# A nanobody against a bacterial ester cyclase

The nanobody covers a patch of this bacterial ester cyclase made of a short stretch of helix and the loops around it. Aromatic side chains, leucines and a methionine make much of that surface hydrophobic, with charged residues and exposed backbone alongside.

Target sequence: MTLKTIATRWIEEIWRPGDLATFFELHAAQFADRSPSDRPADREAYRQSILDLYAAFPDFFTVIDDLVCDEAAGKAAIRWTATGTHQGAFMGIEPTGRVITFHGIEIIRVVEDRIVERWGEWDGLVIYAQLTSSDALR

Starting nanobody: ELQLVESGGGLVQAGGSLTVSCAASGRLISDFHIGWSRQAPGKERELVAVILADGGIEYADTVKGRFTISRDNAKNTLYLQMNSLKPEDTAMYYCAALGVPSVAYVYWGQGTQVTVSG

Folding the sequences together gives this model.
Amino acid sequence: MTLKTIATRWIEEIWRPGDLATFFELHAAQFADRSPSDRPADREAYRQSILDLYAAFPDFFTVIDDLVCDEAAGKAAIRWTATGTHQGAFMGIEPTGRVITFHGIEIIRVVEDRIVERWGEWDGLVIYAQLTSSDALR
Amino acid sequence: ELQLVESGGGLVQAGGSLTVSCAASGRLISDFHIGWSRQAPGKERELVAVILADGGIEYADTVKGRFTISRDNAKNTLYLQMNSLKPEDTAMYYCAALGVPSVAYVYWGQGTQVTVSG
Repeated sequence: MTLKTIATRWIEEIWRPGDLATFFELHAAQFADRSPSDRPADREAYRQSILDLYAAFPDFFTVIDDLVCDEAAGKAAIRWTATGTHQGAFMGIEPTGRVITFHGIEIIRVVEDRIVERWGEWDGLVIYAQLTSSDALR
Repeated sequence: ELQLVESGGGLVQAGGSLTVSCAASGRLISDFHIGWSRQAPGKERELVAVILADGGIEYADTVKGRFTISRDNAKNTLYLQMNSLKPEDTAMYYCAALGVPSVAYVYWGQGTQVTVSG
């Protein structure tokens, strides 16, 4: 598979509504999430964080806005937009029914057609503000 | 782990003033977006004021000019000075911290009740 194909599958099969059926196919056993986080970096902790996200936003949906590949490094950078409807507790906030929209960038590193490392950046305050806002911080 | 404990809530007359405090332990509040949210019975939780990790301050429109958020990093404590209080300010006030850059988890305190009569 090409690096572009793996990055596209990752967004479409993991970060859109579904059952994560291809998670273990796409992520190496030694996968590490290098993003700043309070959770463990291993593959199972990452998988669980995705399941928790879908429990809160069952319709979570991600679109690729831009994709840049460095074949020599085995890295893809993905600029994305995500949406979801707040249907379960998230950030300590009970379901509001609000639709959230936010943006981010992922970098993934691929070895032997499997993702081995991830760096993700997105603005949690934007989500928090959408879930807790009256009209006040727009 | 960051722990947040609010205090200073109470009963106050409309037009009065009150300061609530949030004592933090385990981590430095300067590493977070840290602020106040409130929730009245039967209402959604509302963001009131926040100090961003870079020091920027934002207020809800409903409290601008009446409330002042501040922090004392040496005491690891966040404050909310509330002036010109109205009955609609009656709520449980929660201290909240959101890590930077991308963290989906919010640290919440247990809250302190502010009741504005009149």

At the start, the binder's CDR3 loop lies across the target's Phe90, Met91, Trp122, Leu125 and Tyr128. CDR1 reaches target Asp38 and Leu125, CDR2 meets target Leu137, and the framework adds contacts of its own. Residues are numbered sequentially along each chain, not by an antibody scheme.

The structures and all effects on binding come from a prediction model, so they are presumably sensible guesses, but none is a measurement. Each step edits the best design so far, called the reference, which is initially the starting nanobody.

1. Tyr107Gly removes a CDR3 side chain that hydrogen bonds to the target's Asp38. Predicted binding is essentially unchanged, and the edit is not kept. The glycine makes no lasting contact and CDR3 loses some hold on target Trp122 and Phe90, but binder His33 and Arg45 gain hydrogen bonds to target Asp123 and the backbone of Gly92. These shifts may cancel out.

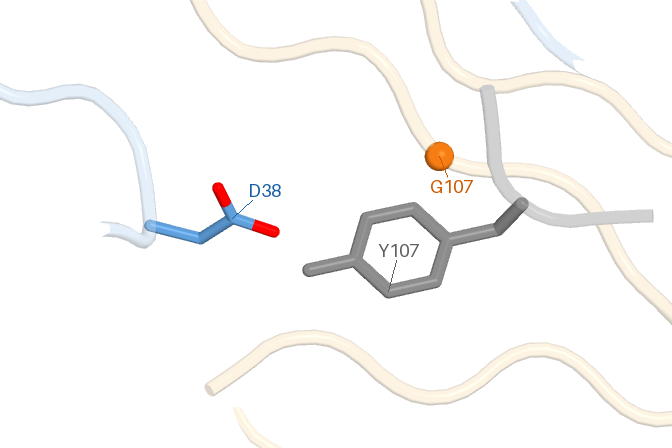
Tyr107Gly beside target Asp38, with the old side chain in gray, the new residue in orange and the target in blue. These views use one predicted model apiece and draw its polar contacts as dashes; some don't hold up in repeat predictions, and the text doesn't count them.

2. Val106Ile adds a carbon to a CDR3 residue that rests against target Met91 and Tyr128. The edit is predicted to weaken binding. The nanobody can no longer be placed with confidence, perhaps because this spot has little spare room.

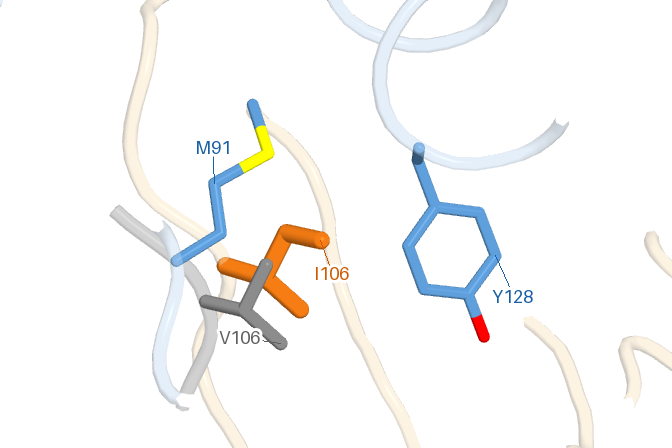
Val106Ile with target Met91 and Tyr128.

3. Glu58Tyr puts an aromatic ring in CDR2, where the glutamate lies against target Leu137. The result is a large predicted loss. A ring might seem a natural partner for leucine, and with no dependable pose to inspect, the cause remains unclear.

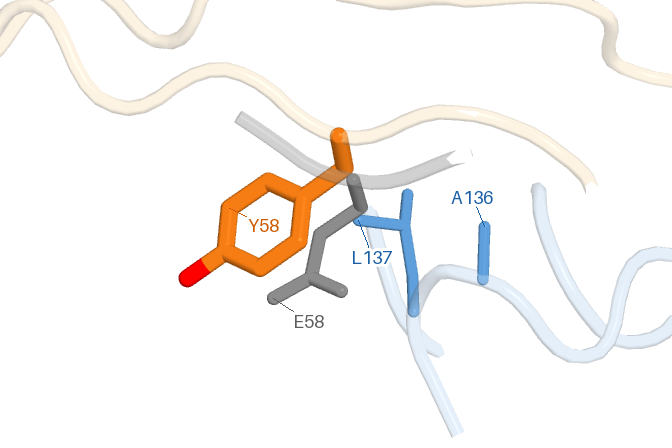
Glu58Tyr near target Ala136 and Leu137.

4. Val106Gly strips away the side chain that meets target Met91 and Tyr128. Binding is predicted to weaken sharply, and the binder's position becomes uncertain. Glycine probably leaves a hydrophobic gap and loosens the loop.

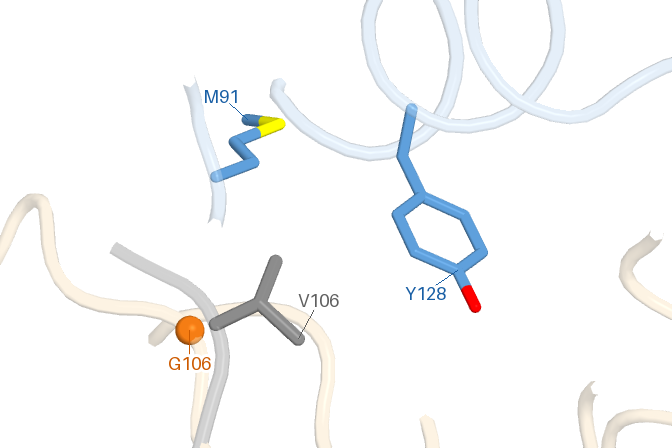
Val106Gly laid onto the reference pose, with target Met91 and Tyr128.

5. Val106Met offers the same target pair, Met91 and Tyr128, a longer and more flexible partner. This brings a predicted loss, with no well-defined complex. Since methionine is also hydrophobic, valine's compact shape seems to matter too.

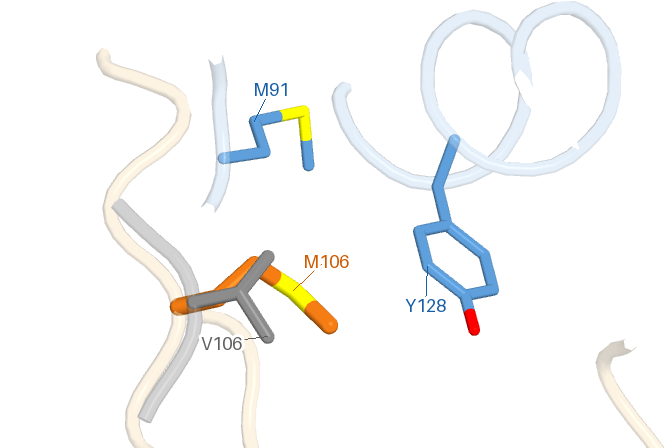
Val106Met next to target Met91 and Tyr128.

6. Leu98Tyr enlarges a CDR3 residue that sits on the target helix at Gly124 and Leu125. The predicted loss is large. No reliable pose emerges, but a rigid ring with a polar tip may be hard to fit so close to the helix.

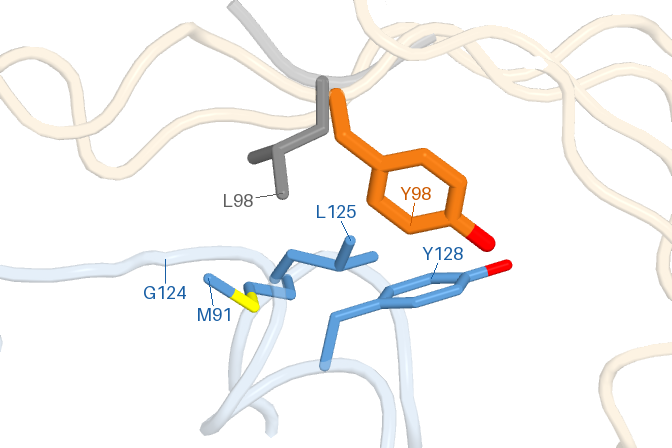
Leu98Tyr laid onto the reference pose, with target Met91, Gly124, Leu125 and Tyr128.

7. Val103Trp brings a bulky ring to a CDR3 position that only grazes target Met91, Trp122 and Gly124. It is predicted to weaken binding. The placement of the nanobody is doubtful, suggesting that light contact need not mean room for a large side chain.

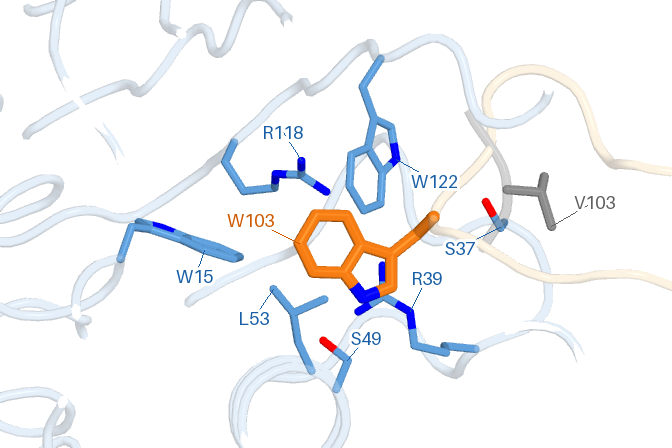
Val103Trp among target residues including Trp15, Arg39, Leu53 and Trp122.

8. Leu98Ile moves the branch point of the side chain lying on target Gly124 and Leu125. Predicted binding falls steeply, and the complex is poorly defined. The two residues are the same size, so this position, like binder position 106, appears sensitive to shape.

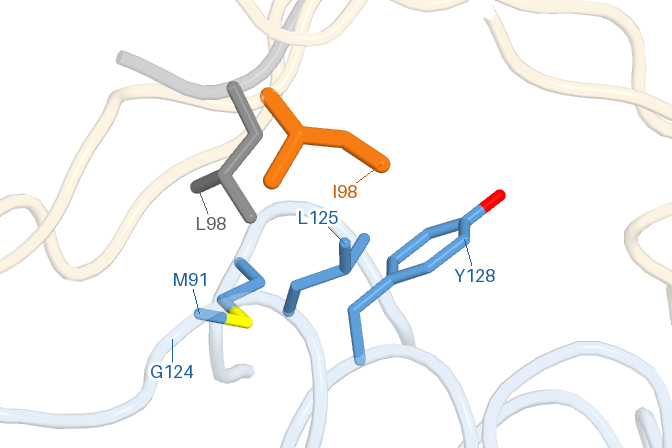
Leu98Ile with target Met91, Gly124, Leu125 and Tyr128.

9. His33Asp replaces a CDR1 ring that leans on target Leu125 with a short acid. A large predicted loss follows, so the starting design is still the reference. There is no trustworthy pose, though losing the ring and setting a charge beside leucine could both contribute.

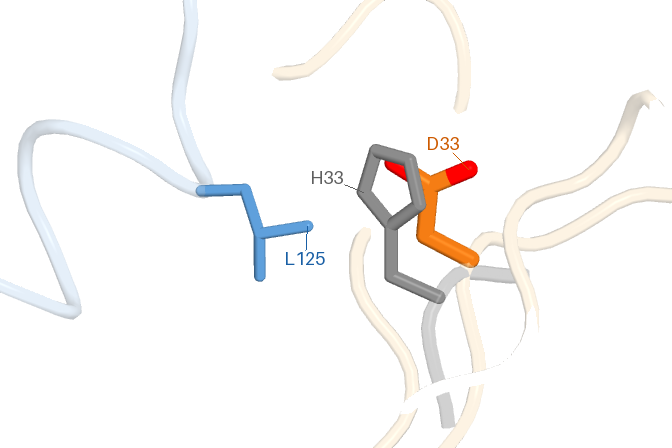
His33Asp beside target Leu125.

10. Val50Ile lengthens a CDR2 residue that has no consistent contact with the target. The edit is predicted to strengthen binding, and this variant becomes the reference. Isoleucine just reaches target Leu137, while binder Asp61 gains a backbone hydrogen bond with target Asp135 and binder Glu44 meets target Thr96. CDR3 gives up contacts with target Leu125 and Phe90. The extra carbon may help seat the framework against the target's tail.

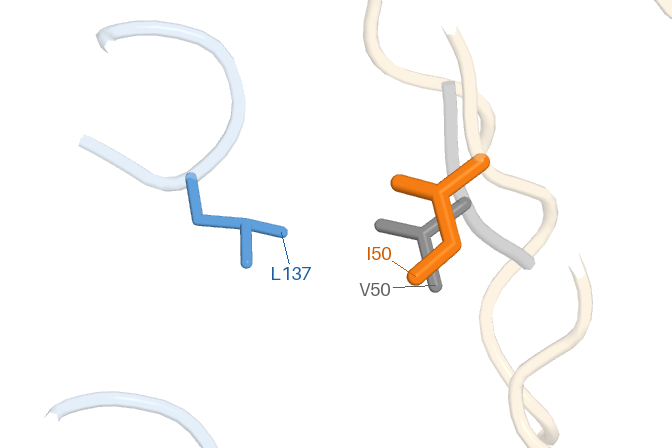
Val50Ile beside target Leu137.

11. Pro101Gly removes a CDR3 proline that lies on target Pro36 and Glu121 in the starting design but has no stable partner in the reference. This is a predicted gain, carried forward with Val50Ile. The glycine backbone hydrogen bonds to that of target Gly124, plausibly because glycine has the amide hydrogen and flexibility that proline lacks. Binder Leu52 and Leu98 settle on target Leu125, and binder Ala104 regains target Phe90. Meanwhile, binder Val103 eases off the helix and binder Tyr107 releases target Asp38.

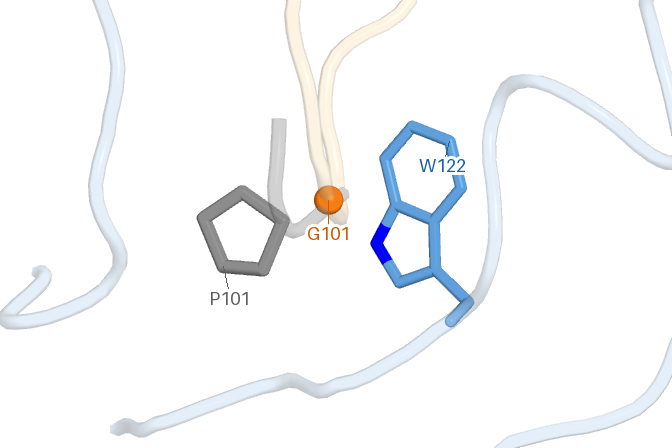
Pro101Gly near target Trp122.

12. Tyr59Met swaps a CDR2 ring that brushes target Ala136 for a flexible chain. Predicted binding holds level, and the reference stays. Methionine touches Ala136 just as lightly, and a lost contact between binder Leu47 and target Tyr128 has no evident cost.

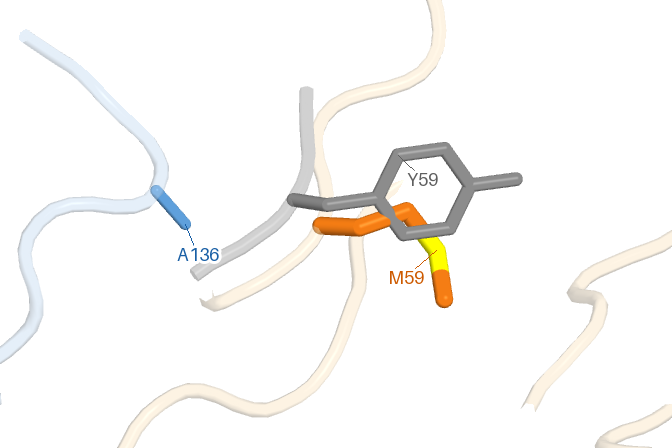
Tyr59Met next to target Ala136.

13. His33Met exchanges the ring resting on target Leu125 for a hydrophobic chain. The edit is predicted to weaken binding greatly, leaving no convincing pose. Taken with the aspartate variant, this suggests that histidine's flat shape or hydrogen bonding matters more than hydrophobicity alone.

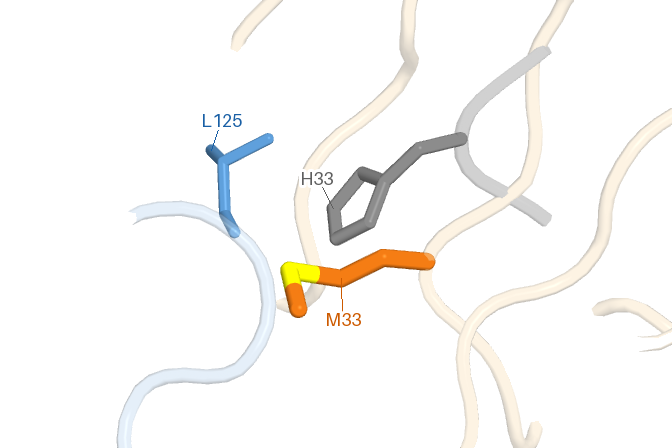
His33Met with target Leu125.

14. Tyr59Val puts a small branched residue where tyrosine skims target Ala136. There is no appreciable predicted change, so tyrosine is retained. Valine keeps the same faint contact, and this side chain probably contributes little to the interface.

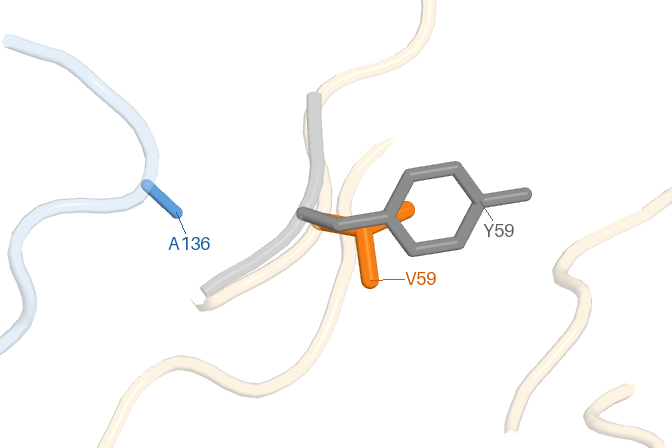
Tyr59Val beside target Ala136.

15. Val103Glu adds a charge where valine lightly touches target Pro36, Met91, Trp122 and Gly124. The outcome is a predicted loss. The glutamate lands close to target Asp38, and binder Ala104 shifts from target Met91 to Trp122. Repulsion between the acids is a likely cause, and added length may also count, as with tryptophan.

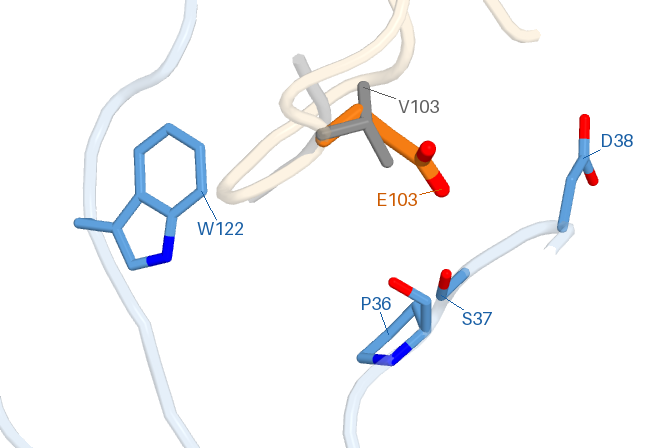
Val103Glu with target Pro36, Ser37, Asp38 and Trp122.

16. Gly101Tyr places a large side chain on the residue whose backbone bonds to target Gly124. Binding is predicted to be much weaker. Tyrosine lies against target Pro36 and Glu121, and binder Ser102 gains a hydrogen bond to the backbone of target Gly120, but the bond to Gly124 is gone. The close backbone approach that glycine allows seems worth more than the added packing.

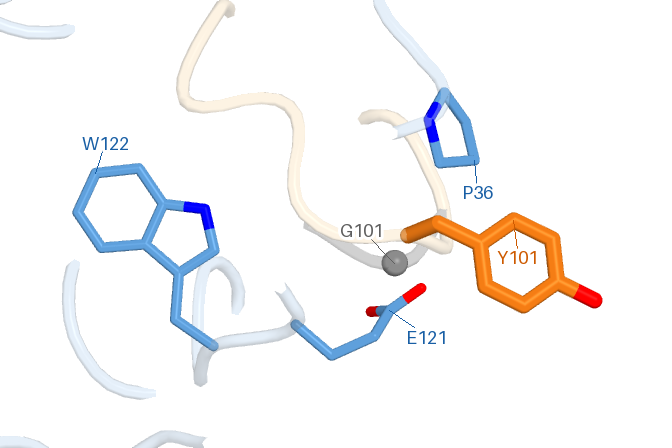
Gly101Tyr with target Pro36, Glu121 and Trp122.

17. Tyr105Lys puts a positive charge at a CDR3 position with no persistent target contact. It yields a predicted gain and joins Val50Ile/Pro101Gly in the reference. The lysine only just reaches target Asp38, with no clear salt bridge, so longer-range attraction is a plausible but tentative explanation.

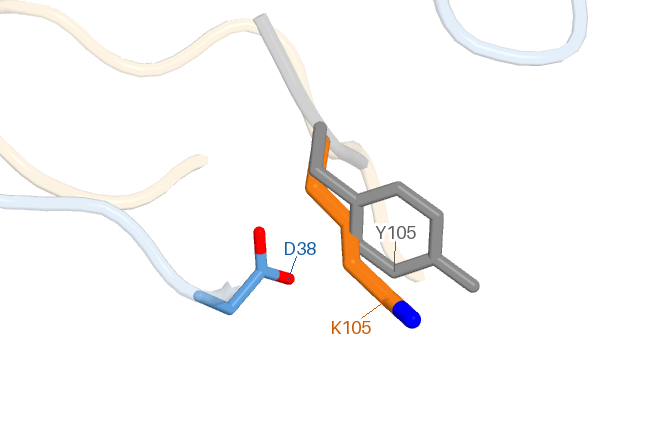
Tyr105Lys near target Asp38.

18. Val106Trp sets the largest side chain where valine meets target Met91 and Tyr128. The predicted loss is severe, and valine stays. The binder has no reliable placement, which fits a snug site that tolerates neither extra bulk nor an empty space.

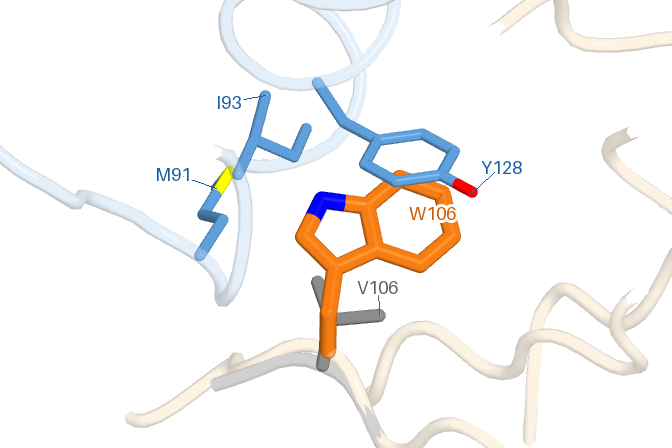
Val106Trp laid onto the reference pose, with target Met91, Ile93 and Tyr128.

The best design of the series is Val50Ile/Pro101Gly/Tyr105Lys. It is predicted to bind far more strongly than the start, and its interface is modelled with confidence.

Final nanobody: ELQLVESGGGLVQAGGSLTVSCAASGRLISDFHIGWSRQAPGKERELVAIILADGGIEYADTVKGRFTISRDNAKNTLYLQMNSLKPEDTAMYYCAALGVGSVAKVYWGQGTQVTVSG

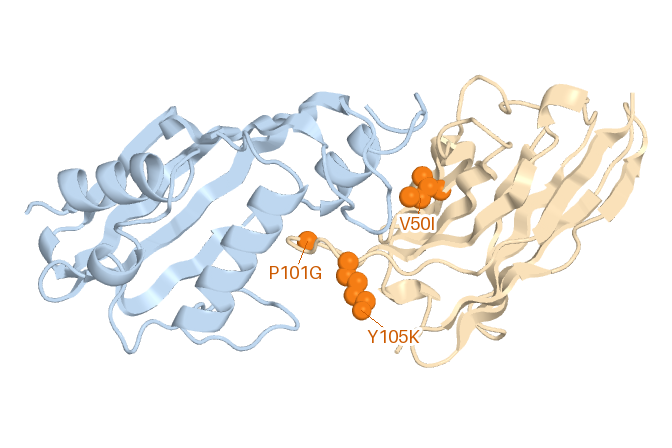
The whole final complex, with the target in pale blue, the binder in pale orange and the side chains that differ from the start as orange spheres.

Against this target, the predictions favor a close fit around the helix. The binder's His33 lies on target Leu125, its Leu98 on target Leu125 and Tyr128, and its Val106 on target Met91 and Tyr128. Every replacement tried at these positions is a predicted loss, even a conservative one. Nearby, glycine is favored at binder position 101, where it and Ser102 pair with the backbone of target Gly124 and Trp122.

Toward the target's tail, the predictions favor isoleucine at binder position 50 and glutamate over tyrosine at 58, both against target Leu137, while binder position 59 is tolerant. The framework's Glu44, Leu47, Asp61 and Trp108 also contact the target, though no edit tests them.

Near the target's Asp38, the predictions favor a lysine at binder position 105. They argue against an acid or a bulky ring at binder position 103, and against large aromatic side chains at 98, 101 and 106.